Student: How does a small helical binder hold on to a site that mixes greasy and polar side chains across strands, loops and a helix? The target is the ATP synthase epsilon chain from Candidatus Portiera aleyrodidarum.

Its sequence is: MNSIQCDIMSIDCLIFSKKIKQITAIGTEGELGVLSGHTPFITQLNSGPLIITHINNKKEIFYLDGGLIEVESNMISCLSYSIIKANEINEYELTKNINEAKVLIKEKSSTINYTRAIADISLAHSRLRTLKQFKTTLTNNA

The starting minibinder, 88 residues long, is: MSEEKKKIVFQYLTVEQNFKVLAITWGKLSPDVDDEEKKEEVQEIIDEMKELFEEFEDELRAGASDEKLQRYVNALKDDFYELVRKRS

The predicted pose of the binder on its target:
Amino acid sequence: MNSIQCDIMSIDCLIFSKKIKQITAIGTEGELGVLSGHTPFITQLNSGPLIITHINNKKEIFYLDGGLIEVESNMISCLSYSIIKANEINEYELTKNINEAKVLIKEKSSTINYTRAIADISLAHSRLRTLKQFKTTLTNNA
Amino acid sequence: MSEEKKKIVFQYLTVEQNFKVLAITWGKLSPDVDDEEKKEEVQEIIDEMKELFEEFEDELRAGASDEKLQRYVNALKDDFYELVRKRS
């Protein structure tokens, strides 16, 4: 058996459901990979890239805002708070948002503004990391 | 996992994400807070929530019932609301 069923779900919907060759993601103890025949496990995923390797070896990349992965009986179930395709990430807008958030931090205007600014910076950096992975994968898939 | 268990896991993930944001920002703001009793109370809730997150994952991995998992999520939600109230 050289494929494994992979379902990727967010709160709102099923994002992906297909037999694949491999999934790669960032777990709590580092990068993890799952292929057909992998032993059962459940672990938390850190925010960052989730990479699908299709049967034809083409790669598809998603960004996750944290999540959980379960592997059981040749089936992968990935649940995440929020999932988007990496090609939908806009690097220019993320950089702009980081700079704007840094201004809010320097203002010291309110706890709410500071909290939101820190969250915005953290989210933007995580998405930029995913975008860099996407660009590398596009180069290698050519 | 069952559909009911998936719903519980999504609630857990939502609280965890909100908690991560709040805990990071509290770590940066708390040195400037003068009320030491308030600081201790906030930190105690944060530490308690960190333990509950770990326990939930352990119980999920161990195949705990939906009811038990929901009780952990409910406790996390209650602690998070208290965390928000104490911080303001």
């Amino acid at each position: 058996m050289n494929s494994i069923q992979c379902d990727i779900m967010s709160i709102d919907c099923l994002i992906f459901s297909k037999k694949i060759k491999q999934i790669t993601a960032i777990g709590t103890e580092g990068e993890l990979g799952v292929l057909s025949g992998h032993t059962p496990f459940i672990t938390q995923l850190n925010s960052g890239p989730l990479i699908i390797t299709h049967i034809n070896n083409k790669k598809e990349i998603f960004y996750l805002d944290g999540g959980l992965i379960e592997v059981e009986s040749n089936m992968i179930s990935c649940l995440s708070y929020s999932i988007i395709k990496a090609n939908e990430i806009n690097e220019y807008e993320l950089t702009k948002n980081i700079n704007e958030a840094k201004v809010l931090i320097k203002e010291k205007s309110s706890t709410i503004n500071y909290t939101r600014a820190i969250a915005d910076i953290s989210l933007a950096h995580s998405r930029l990391r995913t975008l860099k992975q996407f660009k590398t994968t596009l180069t290698n898939n050519a | 996992m069952s559909e009911e268990k998936k719903k519980i896991v999504f609630q857990y993930l939502t609280v965890e994400q909100n908690f991560k944001v709040l805990a990071i920002t509290w770590g940066k703001l708390s040195p400037d807070v003068d009320d030491e009793e308030k600081k201790e109370e906030v930190q105690e809730i944060i530490d308690e929530m960190k333990e509950l997150f770990e326990e939930f994952e352990d119980e999920l991995r161990a195949g705990a019932s939906d009811e038990k998992l929901q009780r952990y999520v409910n406790a996390l939600k209650d602690d998070f609301y208290e965390l928000v109230r104490k911080r303001s």

Tutor: It has to cover the nonpolar surface while leaving polar groups with either a partner or access to water. Every verdict on binding here comes from a predicted interface, so structures and outcomes alike are computed, not measured.

Student: Is the binder's Q17R variant worse at binding than the start?

Tutor: No, they're predicted to be comparable. Q17, in the binder's first helix, rests against target Y81. Arginine keeps that contact and adds a salt bridge to target D65. Exposed charge pairs often gain little because water already solvates both partners, which may apply here. The start remains our baseline, the design to beat.

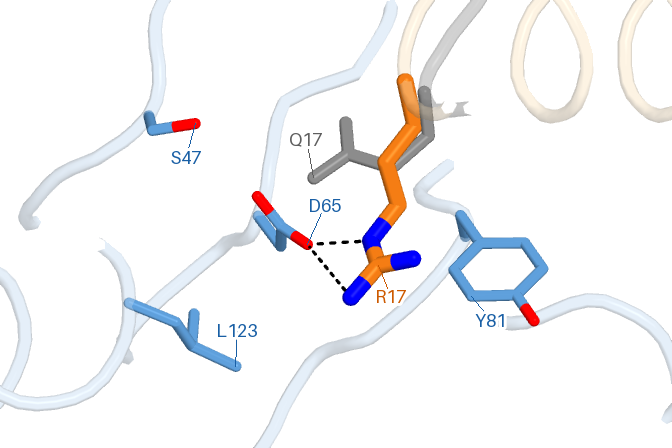
Q17R is shown with target S47, D65, Y81 and L123, with the old side chain gray, the new one orange and target residues blue. Each close-up shows one of several predicted models, with close polar atoms joined by dashes; the text goes by what most predictions agree on, which may be fewer bonds.

Student: What is the impact of V21P/R87V on binding strength?

Tutor: Predicted strength increases, and this candidate becomes the baseline. In the first helix, proline touches target A119 as valine does. In the third, arginine's hydrogen bond to target T115 gives way to a valine that lies against target T111, with a backbone hydrogen bond as well. Elsewhere, binder V9, F10 and L22 pick up target L68, S80 and T115 respectively, while binder L13 loses target S80 and binder K28 loses target I118. The interface seems to resettle, and neither substitution can take the credit alone.

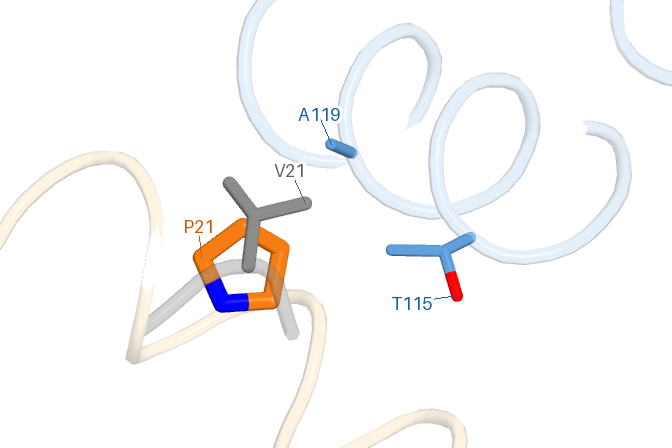
V21P is shown with target T115 and A119.

Student: Would K6V/P21S make the binder better?

Tutor: Probably not; it looks worse, and the prediction finds no reliable bound arrangement. In the baseline's first helix, K6 lies along target M9 and L79, and P21 meets target A119. Valine lacks the reach of lysine's hydrocarbon stem, and serine is more polar than proline. Either could matter, but there are no trustworthy new contacts to compare.

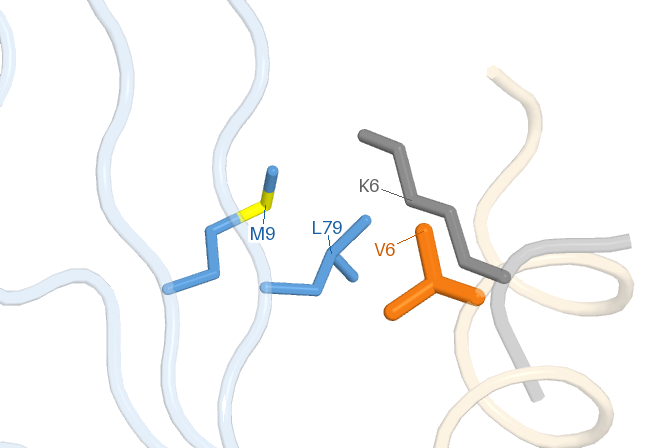
K6V is shown with target M9 and L79.

Student: Does Q17H bind worse than the baseline?

Tutor: No, it's predicted to bind better, so it is carried forward. In this baseline the glutamine simply touches target D65. Histidine hydrogen-bonds to D65 and leans on target Y81. Binder L13 also regains target S80, though binder V9 and F10 lose their recently added contacts. Arginine reaches the same two partners without benefit in the starting design, so the advantage may lie in a compact, fairly rigid ring.

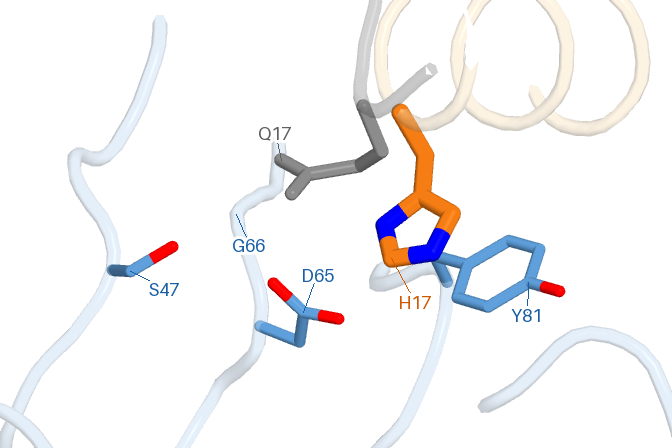
Q17H is shown with target S47, D65, G66 and Y81.

Student: How does P21A/V87A affect binding strength?

Tutor: Modelled strength decreases. Binder P21 touches target T115 and A119, whereas alanine touches target I118 instead. At binder position 87, alanine gives up valine's contact with target T111 and finds no stable replacement. Binder L22 and T25 also stop packing against target T115. The smaller side chains appear to loosen the hold on the target's helix, though their effects can't be separated.

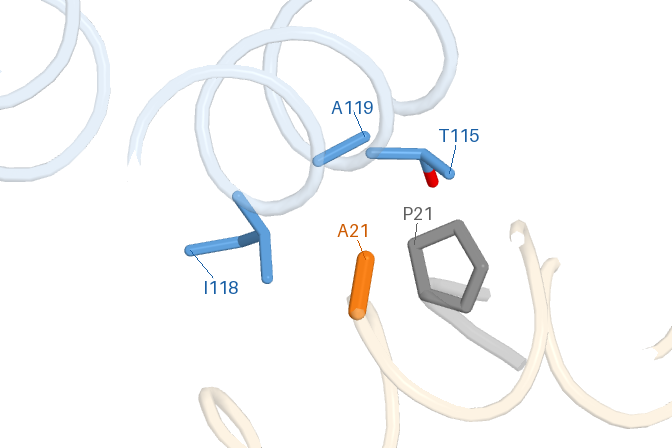
P21A is shown with target T115, I118 and A119.

Student: Would E57L improve the binder?

Tutor: Probably, yes; it is predicted to be better and becomes the baseline. Position 57, in the binder's second helix, sits against target Q44 with either side chain. With leucine there, binder Y12 also meets that glutamine, and binder V9 recovers target L68. Leucine costs less to take out of water than a charged glutamate, which may let this region close up.

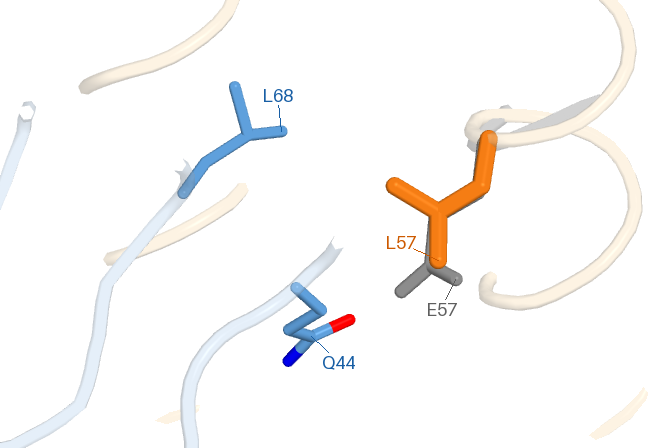
E57L is shown with target Q44 and L68.

Student: Is the L13D variant worse at binding than the baseline?

Tutor: Yes, it's predicted to be far worse. L13, midway along the binder's first helix, nestles against target G67, L79 and S80. With aspartate, the binder has no dependable placement. Glycine's lack of a side chain leaves room on the target's strands that leucine can fill. Aspartate would presumably fill it poorly and bury an unpaired charge.

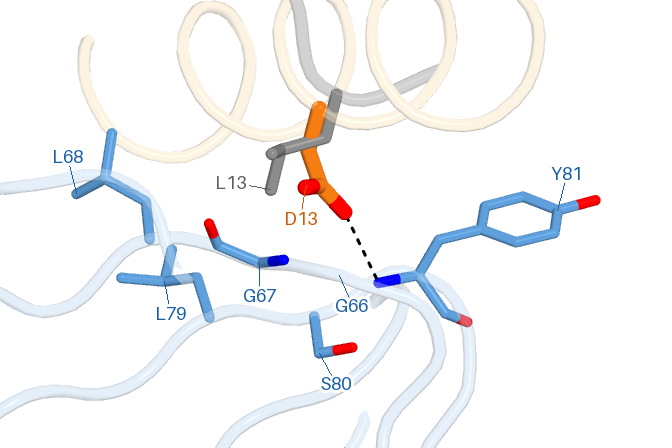
L13D is shown with target G66, G67, L68, L79, S80 and Y81.

Student: What does L13M do to binding strength?

Tutor: Computed strength decreases. Methionine reaches the same target residues, G67, L79 and S80, but binder V9 comes away from target L68, and binder Y12 no longer packs against target Q44. Being nonpolar is apparently not enough. Leucine's branched shape may seat the helix better than a longer, more flexible chain.

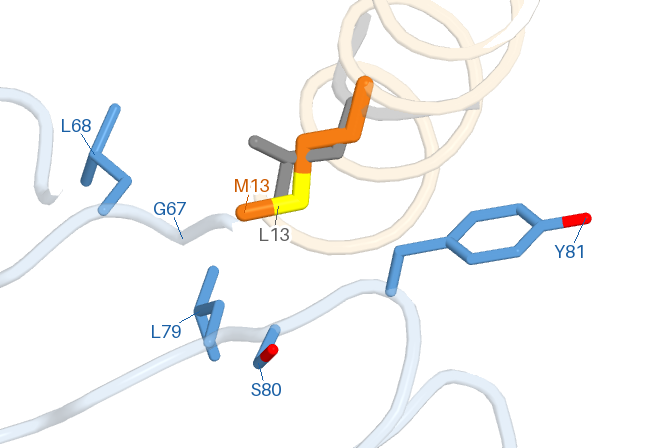
L13M is shown with target G67, L68, L79, S80 and Y81.

Student: Would F10V/T25L make a better binder?

Tutor: Probably not; it looks far worse in the prediction. Both positions are in the first helix. The ring of binder F10 spans target M9, S10, I11 and L79, and valine retains only I11. Leucine at 25 stays against target Y114 and T115 but lacks threonine's hydrogen bond to T115, and binder L29 loses target T111. Losing the ring's broad coverage is a plausible cause, though neither substitution is tested alone.

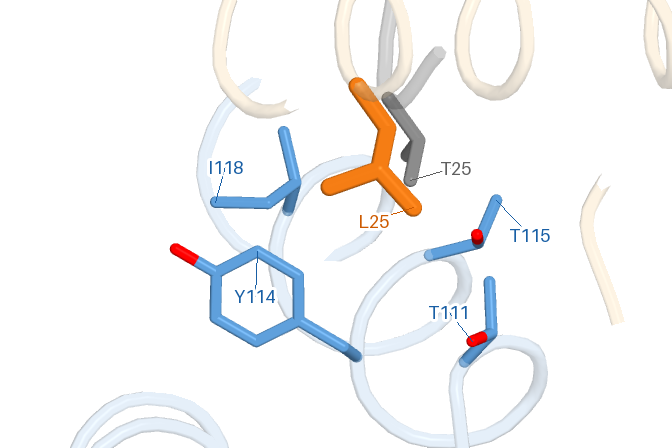
T25L is shown with target T111, Y114, T115 and I118.

Student: Is Y12F a weaker binder than the baseline?

Tutor: No, the predictions are comparable, and the baseline stands. Y12, in the binder's first helix, rests on target Q44 and hydrogen-bonds to it. Phenylalanine lacks the hydroxyl and only grazes that residue. The bond seems to add little, perhaps because water can serve the glutamine about as well.

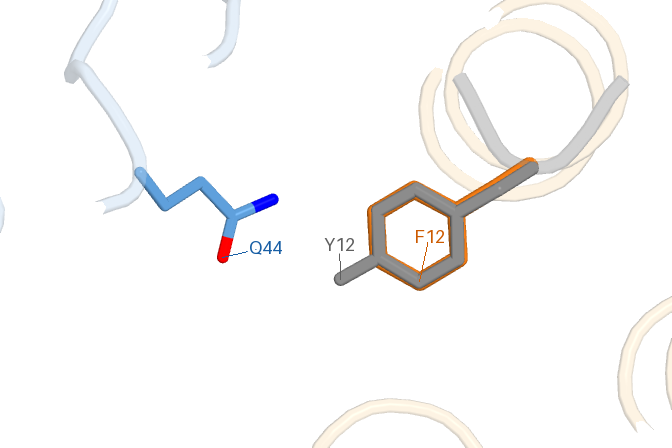
Y12F is shown with target Q44.

Student: What is the effect of L13H/E16L on binding strength?

Tutor: Predicted strength falls sharply, and no credible complex emerges. Histidine puts a polar ring where binder L13 fits against target G67, L79 and S80. One turn along the helix, leucine cannot make the hydrogen bond from binder E16 to target Q44. The other results at position 13 cast suspicion on histidine, but E16L may contribute too.

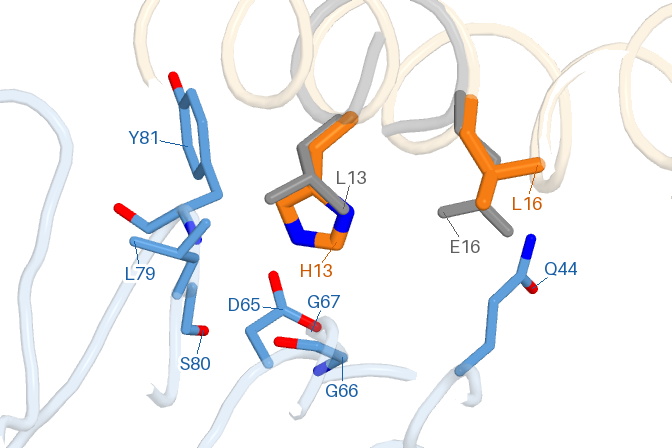
L13H/E16L is shown with target Q44, D65, G66, G67, L79, S80 and Y81.

Student: Would P21N help?

Tutor: Probably not; the modelled binding is worse. Asparagine keeps proline's contact with target A119 but not the one with target T115. Binder T25 loses its hydrogen bond to target T115 while gaining target I118, and binder L29 slips off target T111. Proline usually strains a helix, yet here its nonpolar ring, or a bend it encourages, may suit the opposing surface. The candidates containing serine and alanine fit that reading, although each has a second substitution.

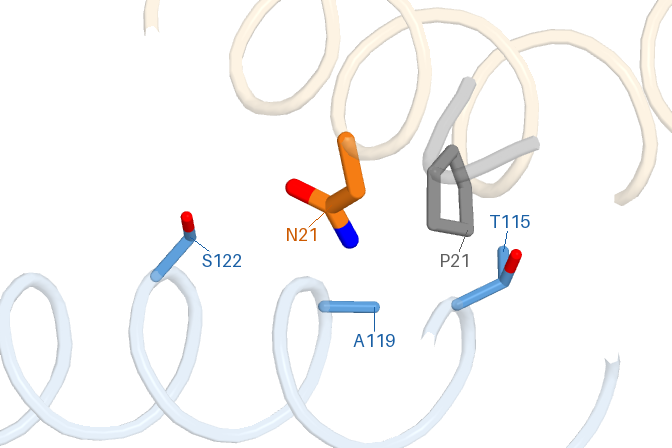
P21N is shown with target T115, A119 and S122.

Student: Is L22F/L29E worse at binding than the baseline?

Tutor: No, they're expected to bind similarly, so neither substitution is kept. Both lie in the later part of the first helix. Phenylalanine at 22 retains target T115 and adds target I112. Glutamate at 29 loses target T111 but stays on target Y114, adding a backbone hydrogen bond. Binder T25 trades target Y114 for I118, and binder V87 gains target I112 but loses its backbone bond to target T111. The gains and losses may simply cancel.

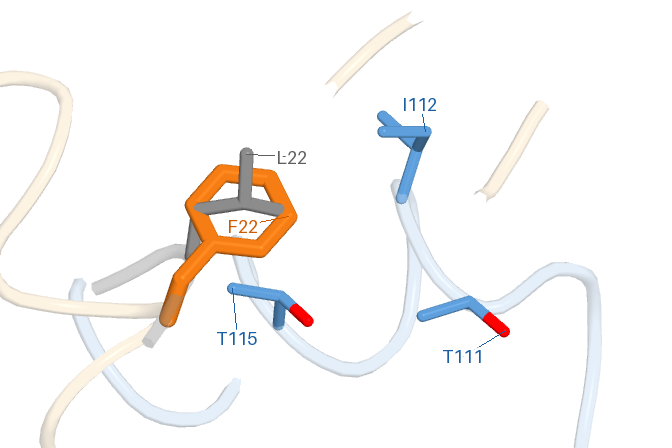
L22F is shown with target T111, I112 and T115.

Student: How does binding strength respond to L13M/H17Q?

Tutor: It is predicted to drop a long way. Methionine keeps target G67 and L79 but misses S80. Glutamine loses histidine's hydrogen bond to target D65 and scarcely reaches target Y81. Binder F10, T14 and L60 also lose target M9, Y81 and L68 respectively. Since L13M alone does less harm, the comparison supports a real contribution from binder H17.

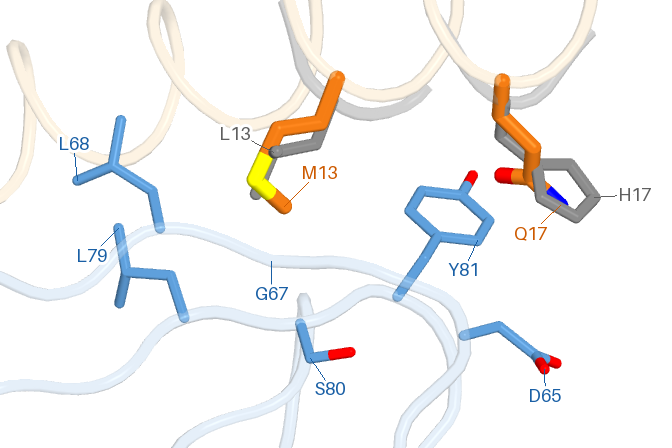
L13M/H17Q is shown with target D65, G67, L68, L79, S80 and Y81.

Student: Would I24V make the binder better?

Tutor: Probably not; predicted binding looks unchanged, so isoleucine stays. From the first helix, binder I24 reaches target I118, while the shorter valine makes no lasting contact. Elsewhere, binder R61 gains packing against target I42 and binder L57 loses target Q44. The contact from position 24 seems dispensable.

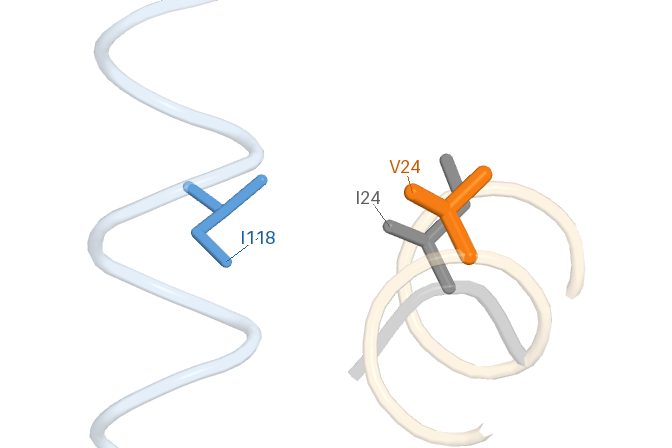
I24V is shown with target I118.

Student: Does T25V bind worse than the baseline?

Tutor: No, the computed outcomes are comparable, and threonine stays. Valine has nearly the same shape, so at this first-helix position it keeps target Y114 and T115. It adds target I118 but cannot hydrogen-bond to T115, and binder L29 loses target T111. Either the bond is worth little or the extra packing compensates.

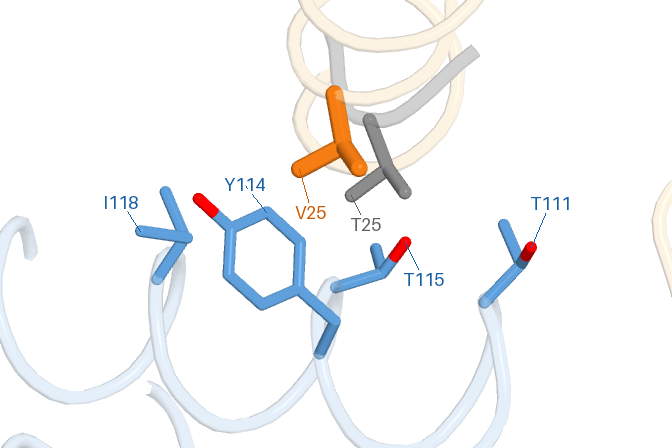
T25V is shown with target T111, Y114, T115 and I118.

Student: Which candidate is best overall?

Tutor: The one carrying Q17H/V21P/E57L/R87V. It is predicted to bind far better than the start, and its interface is modelled with confidence.

Its sequence is: MSEEKKKIVFQYLTVEHNFKPLAITWGKLSPDVDDEEKKEEVQEIIDEMKELFEEFLDELRAGASDEKLQRYVNALKDDFYELVRKVS

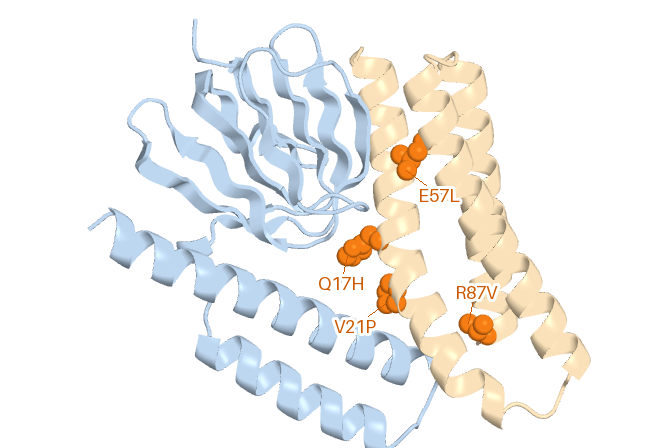
The whole final complex is shown with the target pale blue, the binder pale orange and the side chains that differ from the start as orange spheres.

Student: So what does this target want from a binder?

Tutor: The predictions favor a long first helix that presents well-fitted nonpolar side chains to the target's strands. The clearest preference is for leucine at binder position 13, over target G67, L79 and S80. A broad aromatic ring at 10, covering target M9 through I11, probably matters too. Toward the loops, they favor histidine at 17, pairing with target D65 and resting on target Y81. Beside target Q44, leucine at 57 is preferred to glutamate.

Against the target's helix, they favor proline at binder position 21, along with valine at 87, whose own share is unresolved. Conservative changes at binder positions 12, 24 and 25 are tolerated, as is L22F/L29E. The predictions argue against charge or a different shape at 13, against the replacements tried for proline at 21 and, less certainly, against shortening the side chains at 6 and 10. They also suggest judging any hydrogen bond or salt bridge together with the fit around it, since such bonds can come and go here with little change in predicted binding.